User: The target is a bacterial type-4 uracil-DNA glycosylase: MARRTLTKTAKRATPSPTESTSAKPDNDSFDAIALDLKDCTRCKLCKQGRSQIVLGEGNPKARLMFVGEAPGEQEDTEGRPFVGRSGQLLDKMIEAIGLTRADVFIANIVKCRPPENRNPEPDEIETCSPYLHRQLEIVKPEIILALGKFASQTLLQTETRISDLRGTFQNYRGAKLMPTFHPAYLLRNPSSKKDAWTDWQTVAKELKLKIPNIKNSAPQ

The starting minibinder is: MKIEKARVLSVELLGEGKYAVELLVEEKLSSGKVVKRRRVVEVEKMTPDFAIMIWLDEDLYVDLNASVFYIVYPDKGIEEGRVAKKIEDVKEQ

Folding the sequences together gives this model.
Amino acid sequence: MARRTLTKTAKRATPSPTESTSAKPDNDSFDAIALDLKDCTRCKLCKQGRSQIVLGEGNPKARLMFVGEAPGEQEDTEGRPFVGRSGQLLDKMIEAIGLTRADVFIANIVKCRPPENRNPEPDEIETCSPYLHRQLEIVKPEIILALGKFASQTLLQTETRISDLRGTFQNYRGAKLMPTFHPAYLLRNPSSKKDAWTDWQTVAKELKLKIPNIKNSAPQ
Amino acid sequence: MKIEKARVLSVELLGEGKYAVELLVEEKLSSGKVVKRRRVVEVEKMTPDFAIMIWLDEDLYVDLNASVFYIVYPDKGIEEGRVAKKIEDVKEQ
Repeated sequence: MARRTLTKTAKRATPSPTESTSAKPDNDSFDAIALDLKDCTRCKLCKQGRSQIVLGEGNPKARLMFVGEAPGEQEDTEGRPFVGRSGQLLDKMIEAIGLTRADVFIANIVKCRPPENRNPEPDEIETCSPYLHRQLEIVKPEIILALGKFASQTLLQTETRISDLRGTFQNYRGAKLMPTFHPAYLLRNPSSKKDAWTDWQTVAKELKLKIPNIKNSAPQ
Repeated sequence: MKIEKARVLSVELLGEGKYAVELLVEEKLSSGKVVKRRRVVEVEKMTPDFAIMIWLDEDLYVDLNASVFYIVYPDKGIEEGRVAKKIEDVKEQ
């Protein structure tokens, strides 16, 4: 029977996605989230110029998950999070603690690009953030790195300035959350990279990472 | 003194305070044409913190004859930046 009938409701009307015959004890998955978000019209961003929905990507069992605010222009074009200039800086920082994109999970609170790169609005966040929470429940990271003022304040439900939040672990739904400066902010304010790097080193220490970009002393 | 714009391609610790730094250096020819040359330099007495900062920065300037790296901080002026030997503005047009 497929969908022969148009409904006036959002495409979310496809309930429990067409499940494969594979049984799962928990019915949530990245595939289920992707199906629920296919052609999503739940918030006004669907009508404001996005090219596609940017779900997020990475290791479904990542110990470290990055949460940003929304896709930018390059992310919208490629369908991947953090692939523009700020994403390239993010990649360098991930490498500096000895990880790759394949080791982590990267997602935004809002999955659609806002027009003119404006910040997401409260109704857009309220509508879209449940999908981020589903991703968090699947990944179950030890640490969330909240990238920038917007993501940090949204997740922590606070008006506290990022300069006062960053650098100290917070608790978010049972995971440790480290607020830090957004890579785009660091591109505009490069003198703040040292502070951000301190936050990342604190995260790396908590995860007990060895930093392979700097080899140990050569054998004697 | 010959200061050139560069981008760090890799940073590798060789021993205590000693690093191999691979650079993509932008060289201006007498014709005015800019060419990019890959250079590997060994740098001594570099701190791990500074090694990371040059890895993260896109606006790196180098004087390979003096073995000095300059990180330019437009938002704070070069005087507050982390520079190996001195604080001065790097002027490239």

Expert: Every structure and binding effect here comes from computational prediction, not measurement.

User: Before I order the binder with Leu56 to Met and Tyr73 to Asn, do they hurt binding?

Expert: Yes, predicted binding suffers badly. Leu56, in the binder's first helix, nestles against target Leu89, Lys92 and Met93, while Tyr73, on a strand, rests on target Pro190 and Ser191. The variant has no reliable placement. Losing the leucine's branched shape or the aromatic ring could be responsible.

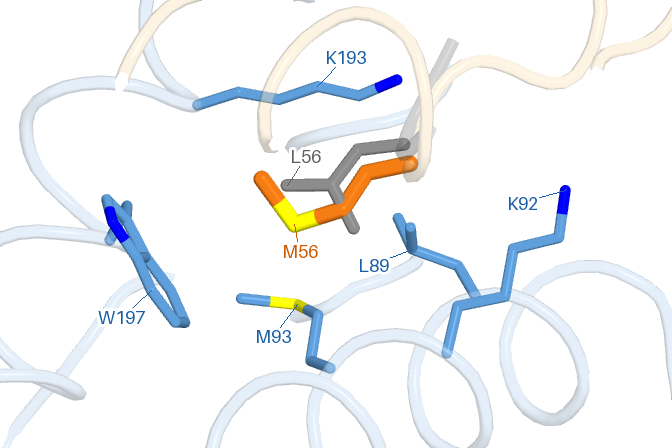
Leu56 to Met near target Leu89, Lys92 and Met93, with the old side chain gray, the new orange and target residues blue. Only one of the repeated predictions is pictured each time, with dashes for its possible hydrogen bonds; the text follows the consensus of the predictions, so the two can differ.

User: Explain briefly how Val8 to Thr changes binding.

Expert: It sharply erodes predicted binding, leaving the docking uncertain. Val8, on the binder's first strand, has no lasting target contact, so the interface offers no explanation. A polar hydroxyl might disturb the binder's own packing.

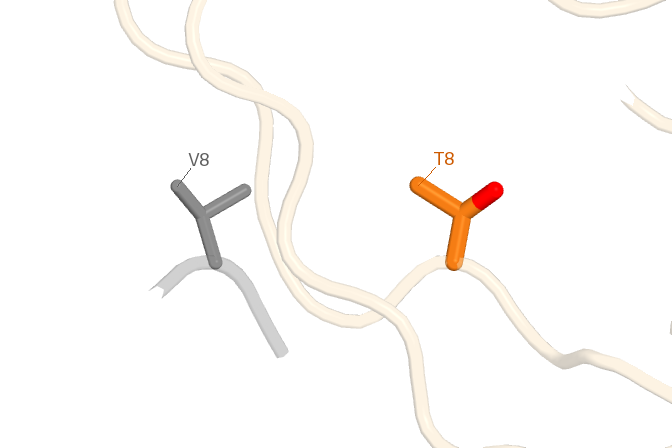
Val8 to Thr, overlaid on the earlier pose, with no target residue nearby.

User: Does Gly81 to Glu weaken the interaction?

Expert: Yes, the modelled interaction weakens, and no clear binding arrangement emerges. Gly81, on the binder's sixth strand, makes no consistent target contact, so the cause is unclear.

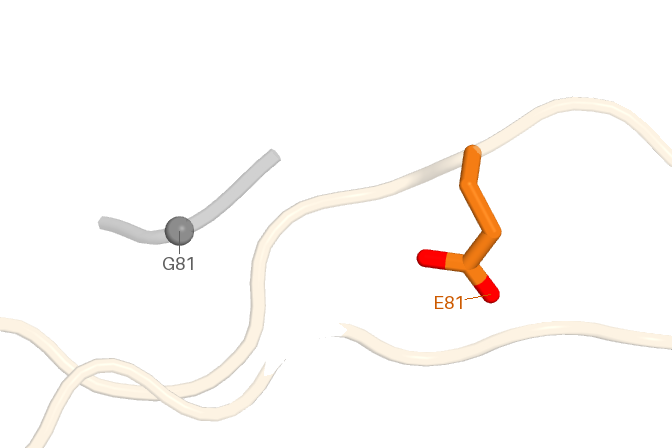
Gly81 to Glu, overlaid on the earlier pose, with no target residue nearby.

User: Is Glu58 to Asn likely to hurt?

Expert: No, it is predicted to help, and this design becomes the baseline. The binder's loop trades Glu58's salt bridge with target Arg85 for a hydrogen bond from Asn58 to target Lys193. Binder Asp57 gains a salt bridge with target Lys92, and binder Asp75 a hydrogen bond to target Ser191's backbone. The shorter, neutral amide may let the loop settle closer.

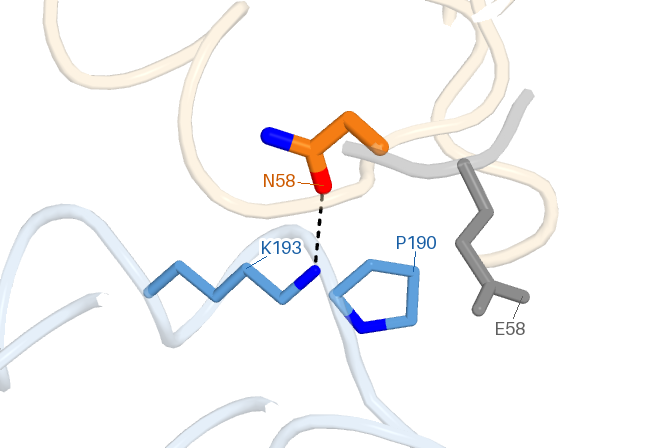
Glu58 to Asn near target Pro190 and Lys193, with the old binder overlaid on the new pose.

User: How would binding shift with Gly15 to Ala and Trp55 to Phe?

Expert: It is expected to weaken greatly. Trp55, in the binder's helix, lies against target Lys92, Glu95 and residues 214 to 216, and its side chain hydrogen-bonds to Lys92's backbone. Phe loses that bond and the packing on 214 to 216. On the binder's first strand, Ala15 merely grazes target Ala218. Their effects cannot be separated here.

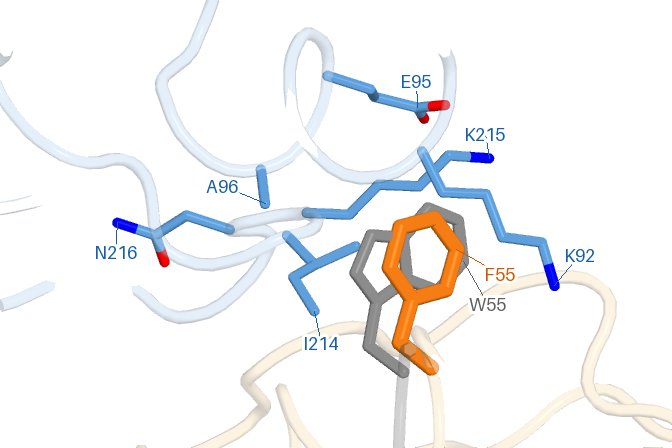
Trp55 to Phe near target Lys92, Glu95 and Ile214.

User: I'm thinking about Phe50 to Glu with Trp55 to Phe. Worth it?

Expert: Probably not; predicted binding falls steeply, with no dependable pose. Binder Phe50 has no regular target contact, but a charge there might unsettle the helix carrying Trp55, which itself loses its hydrogen-bond donor.

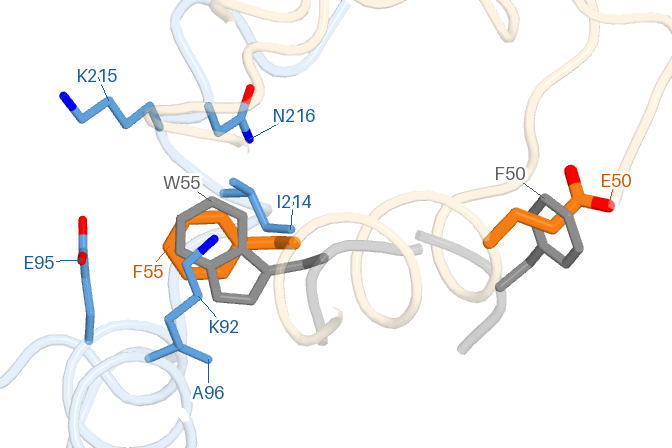
Phe50 to Glu and Trp55 to Phe, with target Lys92 and Glu95.

User: Before I order Trp55 to Phe alone, does it hurt binding?

Expert: Yes, predicted binding suffers heavily. Phe still touches target Lys92 and Asn216 but loses Glu95, Ile214, Lys215 and both hydrogen bonds to Lys92. New contacts from binder Asp57 and Pro74 do not compensate. Tryptophan's broad ring and its NH both seem useful.

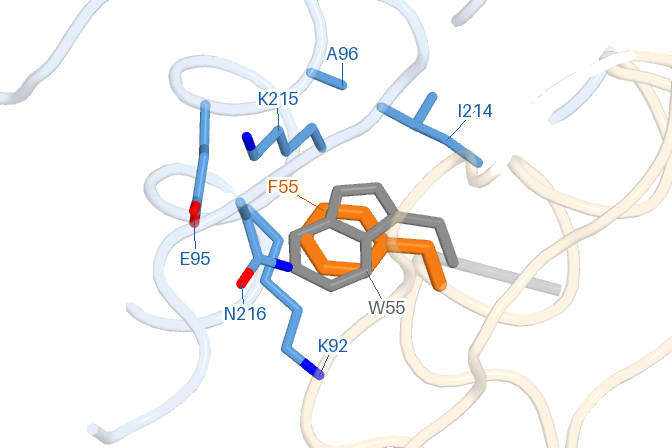
Trp55 to Phe near target Lys92, Glu95 and Asn216.

User: Explain briefly what Leu56 to Trp does.

Expert: It greatly erodes predicted binding. The larger ring keeps leucine's contacts and also reaches target Ala96, Lys193 and Trp197. However, binder Trp55 loses its packing on target Glu95 and its bond to Lys92's backbone, and binder Asp75 its bond to target Ser191's backbone. The extra bulk probably displaces better interactions.

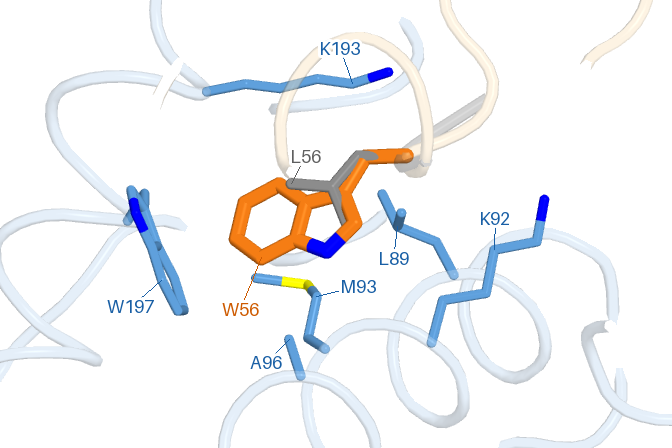
Leu56 to Trp among target Leu89, Met93, Ala96 and Trp197.

User: Do Trp55 to Phe and Asp57 to Ala together weaken the interaction?

Expert: Yes, it weakens in the prediction. Phe55 keeps some packing but no hydrogen bonds to target Lys92, and Ala57 gives up the salt bridge to that lysine. Binder Leu56 also loses target Leu89. New contacts between the binder's first strand and target Lys215 and Asn216 apparently fall short.

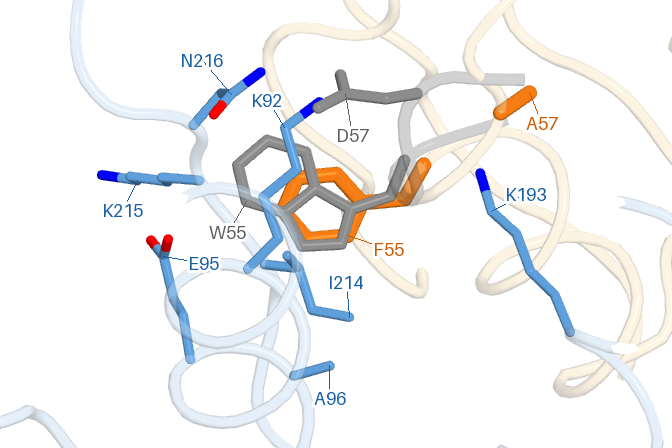
Trp55 to Phe and Asp57 to Ala near target Lys92, Glu95 and Lys193.

User: Are Leu13 to Ile and Asn58 to Ile likely to hurt?

Expert: Yes, a large loss is predicted, without a trustworthy pose. Binder Leu13 hydrogen-bonds to target Asn213 through its backbone, which Ile could also do. Ile58 cannot reproduce the amide's bond to target Lys193, making it a plausible but unproven cause.

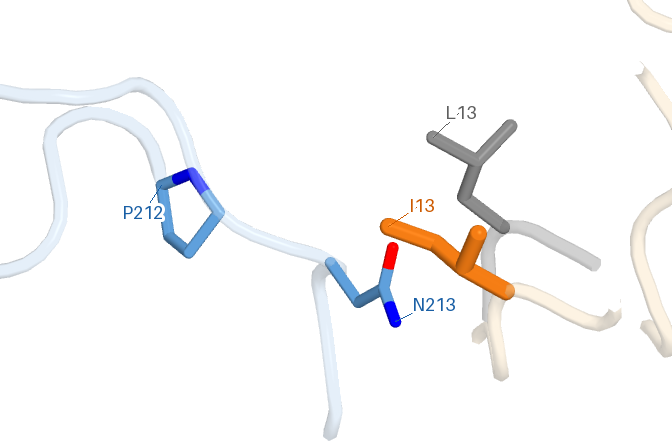
Leu13 to Ile near target Pro212 and Asn213, overlaid on the earlier pose.

User: How would binding shift with Met53 to His and Pro74 to Val?

Expert: It is expected to weaken sharply, and the binder finds no convincing position. Its helical Met53 lies against target Lys193, Lys194 and Trp197, a surface that may suit a flexible, nonpolar chain better than a polar ring. Binder Pro74 only brushes target Pro190, but could shape its own loop.

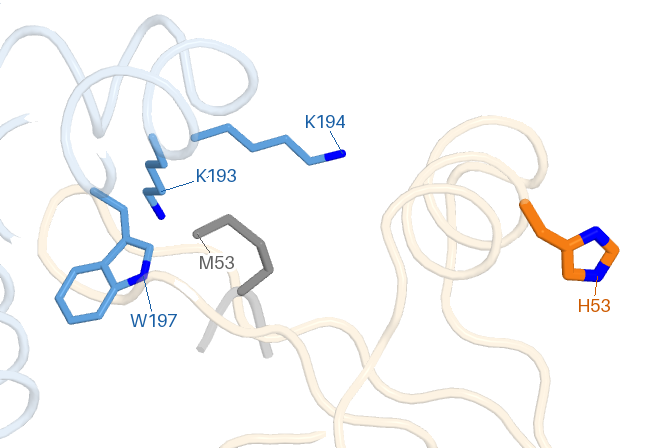
Met53 to His near target Lys193, Lys194 and Trp197, overlaid on the earlier pose.

User: I'm considering Gly81 to Glu with Lys85 to Ile. Worth it?

Expert: Probably, yes. A gain is predicted, and both substitutions join the baseline. Neither binder position holds a target contact before or after, so the reason is unclear. Glu81 alone fared worse on the starting design, so its effect may depend on Asn58 or on Ile85 in the nearby loop.

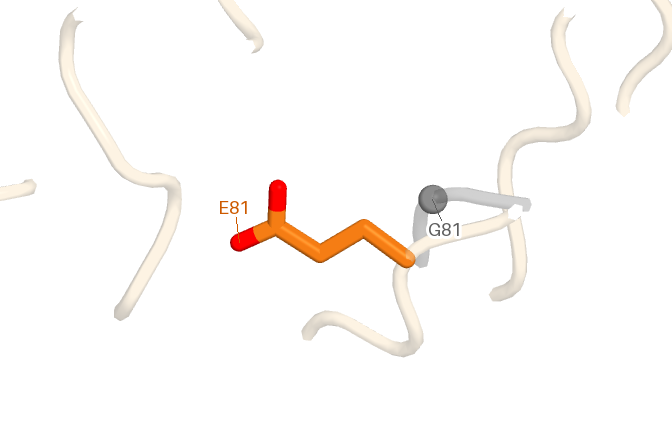
Gly81 to Glu, with no target residue nearby.

User: Before I order Gly15 to Ala with Lys76 to Glu, do they hurt binding?

Expert: No, predicted binding improves, and both enter the baseline. On the binder's sixth strand, Glu76 keeps lysine's contact with target Ser191 and adds a hydrogen bond to it. A negative charge may also suit this lysine-rich target region. Ala15 makes no lasting contact, though it could still contribute.

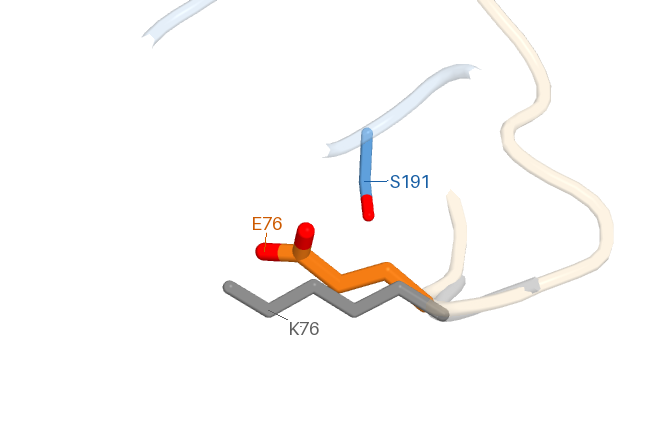
Lys76 to Glu beside target Ser191.

User: Explain briefly what Asp57 to Ala does alone.

Expert: It erodes predicted binding. The packing and salt bridge with target Lys92 disappear, and Ala only skims target Lys193. Binder Tyr73 and Asp75 also lose some packing, while Asn58 gains a bond to target Leu187's backbone. The carboxylate probably helps anchor this loop.

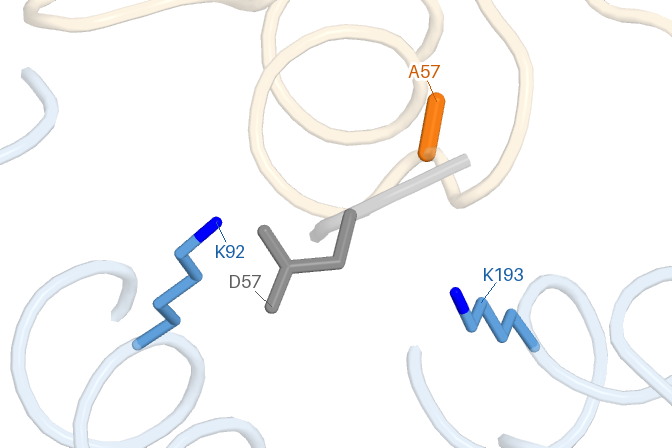
Asp57 to Ala near target Lys92 and Lys193.

User: Do Met53 to Leu and Asp75 to Tyr weaken the interaction?

Expert: Yes, the modelled interaction weakens severely, with no credible docking. Binder Asp75 sits in a loop against target Asn189, Pro190 and Ser191, hydrogen-bonding to the serine's side chain and backbone. Tyr may be too bulky there, and branched Leu53 may fit target Trp197 less well than Met.

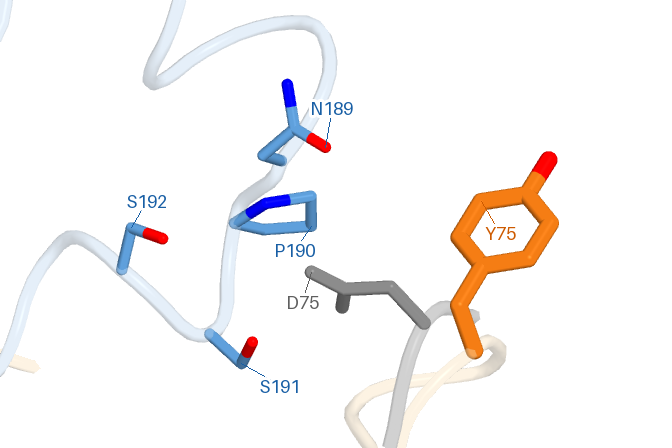
Asp75 to Tyr near target Asn189, Pro190 and Ser191, overlaid on the earlier pose.

User: On this baseline, is Trp55 to Phe with Asp57 to Ala likely to hurt?

Expert: Yes, a large drop is predicted, and the binder shifts position. Both the hydrogen bond and the salt bridge to target Lys92 vanish, along with packing on target Glu95 and Leu89. Removing both polar anchors probably lets the helix slip.

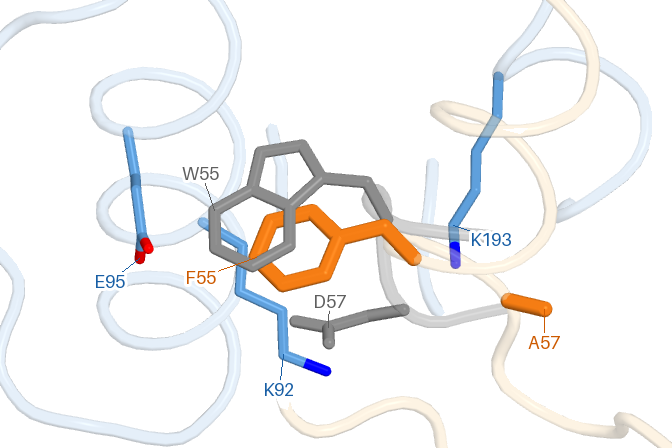
Trp55 to Phe and Asp57 to Ala near target Lys92, Glu95 and Lys193, with the old binder overlaid on the new pose.

User: How would binding shift with only Trp55 to Phe on this baseline?

Expert: It is expected to weaken. Phe keeps target Lys92 and Glu95 and adds Ile214 and Ser217, but cannot hydrogen-bond to Lys92's backbone. That bond is missing from every reliably placed Phe55 design, suggesting that packing alone cannot replace it.

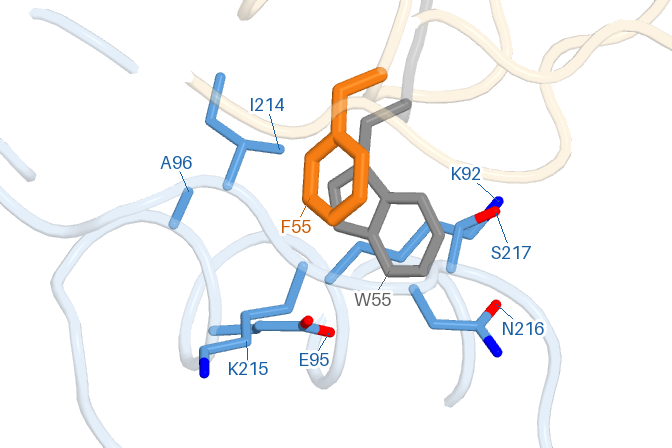
Trp55 to Phe near target Lys92, Glu95, Ile214 and Ser217.

User: Which design is best overall?

Expert: The one carrying Gly15 to Ala, Glu58 to Asn, Lys76 to Glu, Gly81 to Glu and Lys85 to Ile. Its interface is confidently modelled, and it is predicted to bind far better than the start: MKIEKARVLSVELLAEGKYAVELLVEEKLSSGKVVKRRRVVEVEKMTPDFAIMIWLDNDLYVDLNASVFYIVYPDEGIEEERVAIKIEDVKEQ

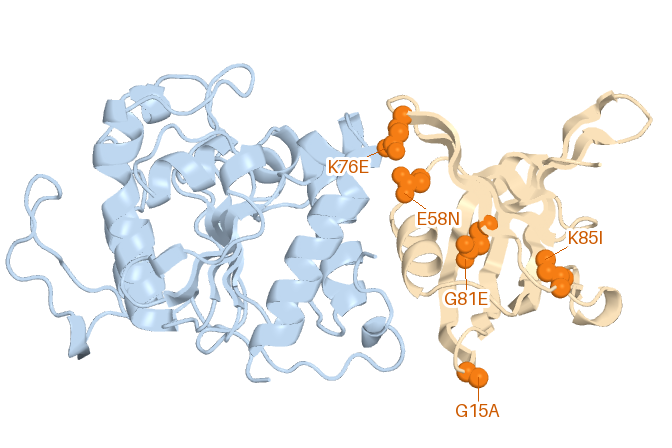
The final complex, with the target pale blue, the binder pale orange and substituted side chains as orange spheres.

User: What does this target want from a binder?

Expert: The predictions favor a binder helix with nonpolar Ile52 and Met53 against target Trp197, compact Leu56 against target Leu89 and Met93, and Trp55 donating a hydrogen bond to target Lys92's backbone.

Around that core, they favor polar partners for the target's lysines: Asp57 for Lys92, Asn58 for Lys193 and Glu79 for Lys194. Binder Tyr73 covers target Pro190, while Asp75 and Glu76 hydrogen-bond to target Ser191. Support is most direct for binder positions 55 to 58, which were each changed alone.

They disfavor Phe at 55, Trp at 56 and Ala at 57, and caution against a polar substitution at Val8, even though it lies off the interface.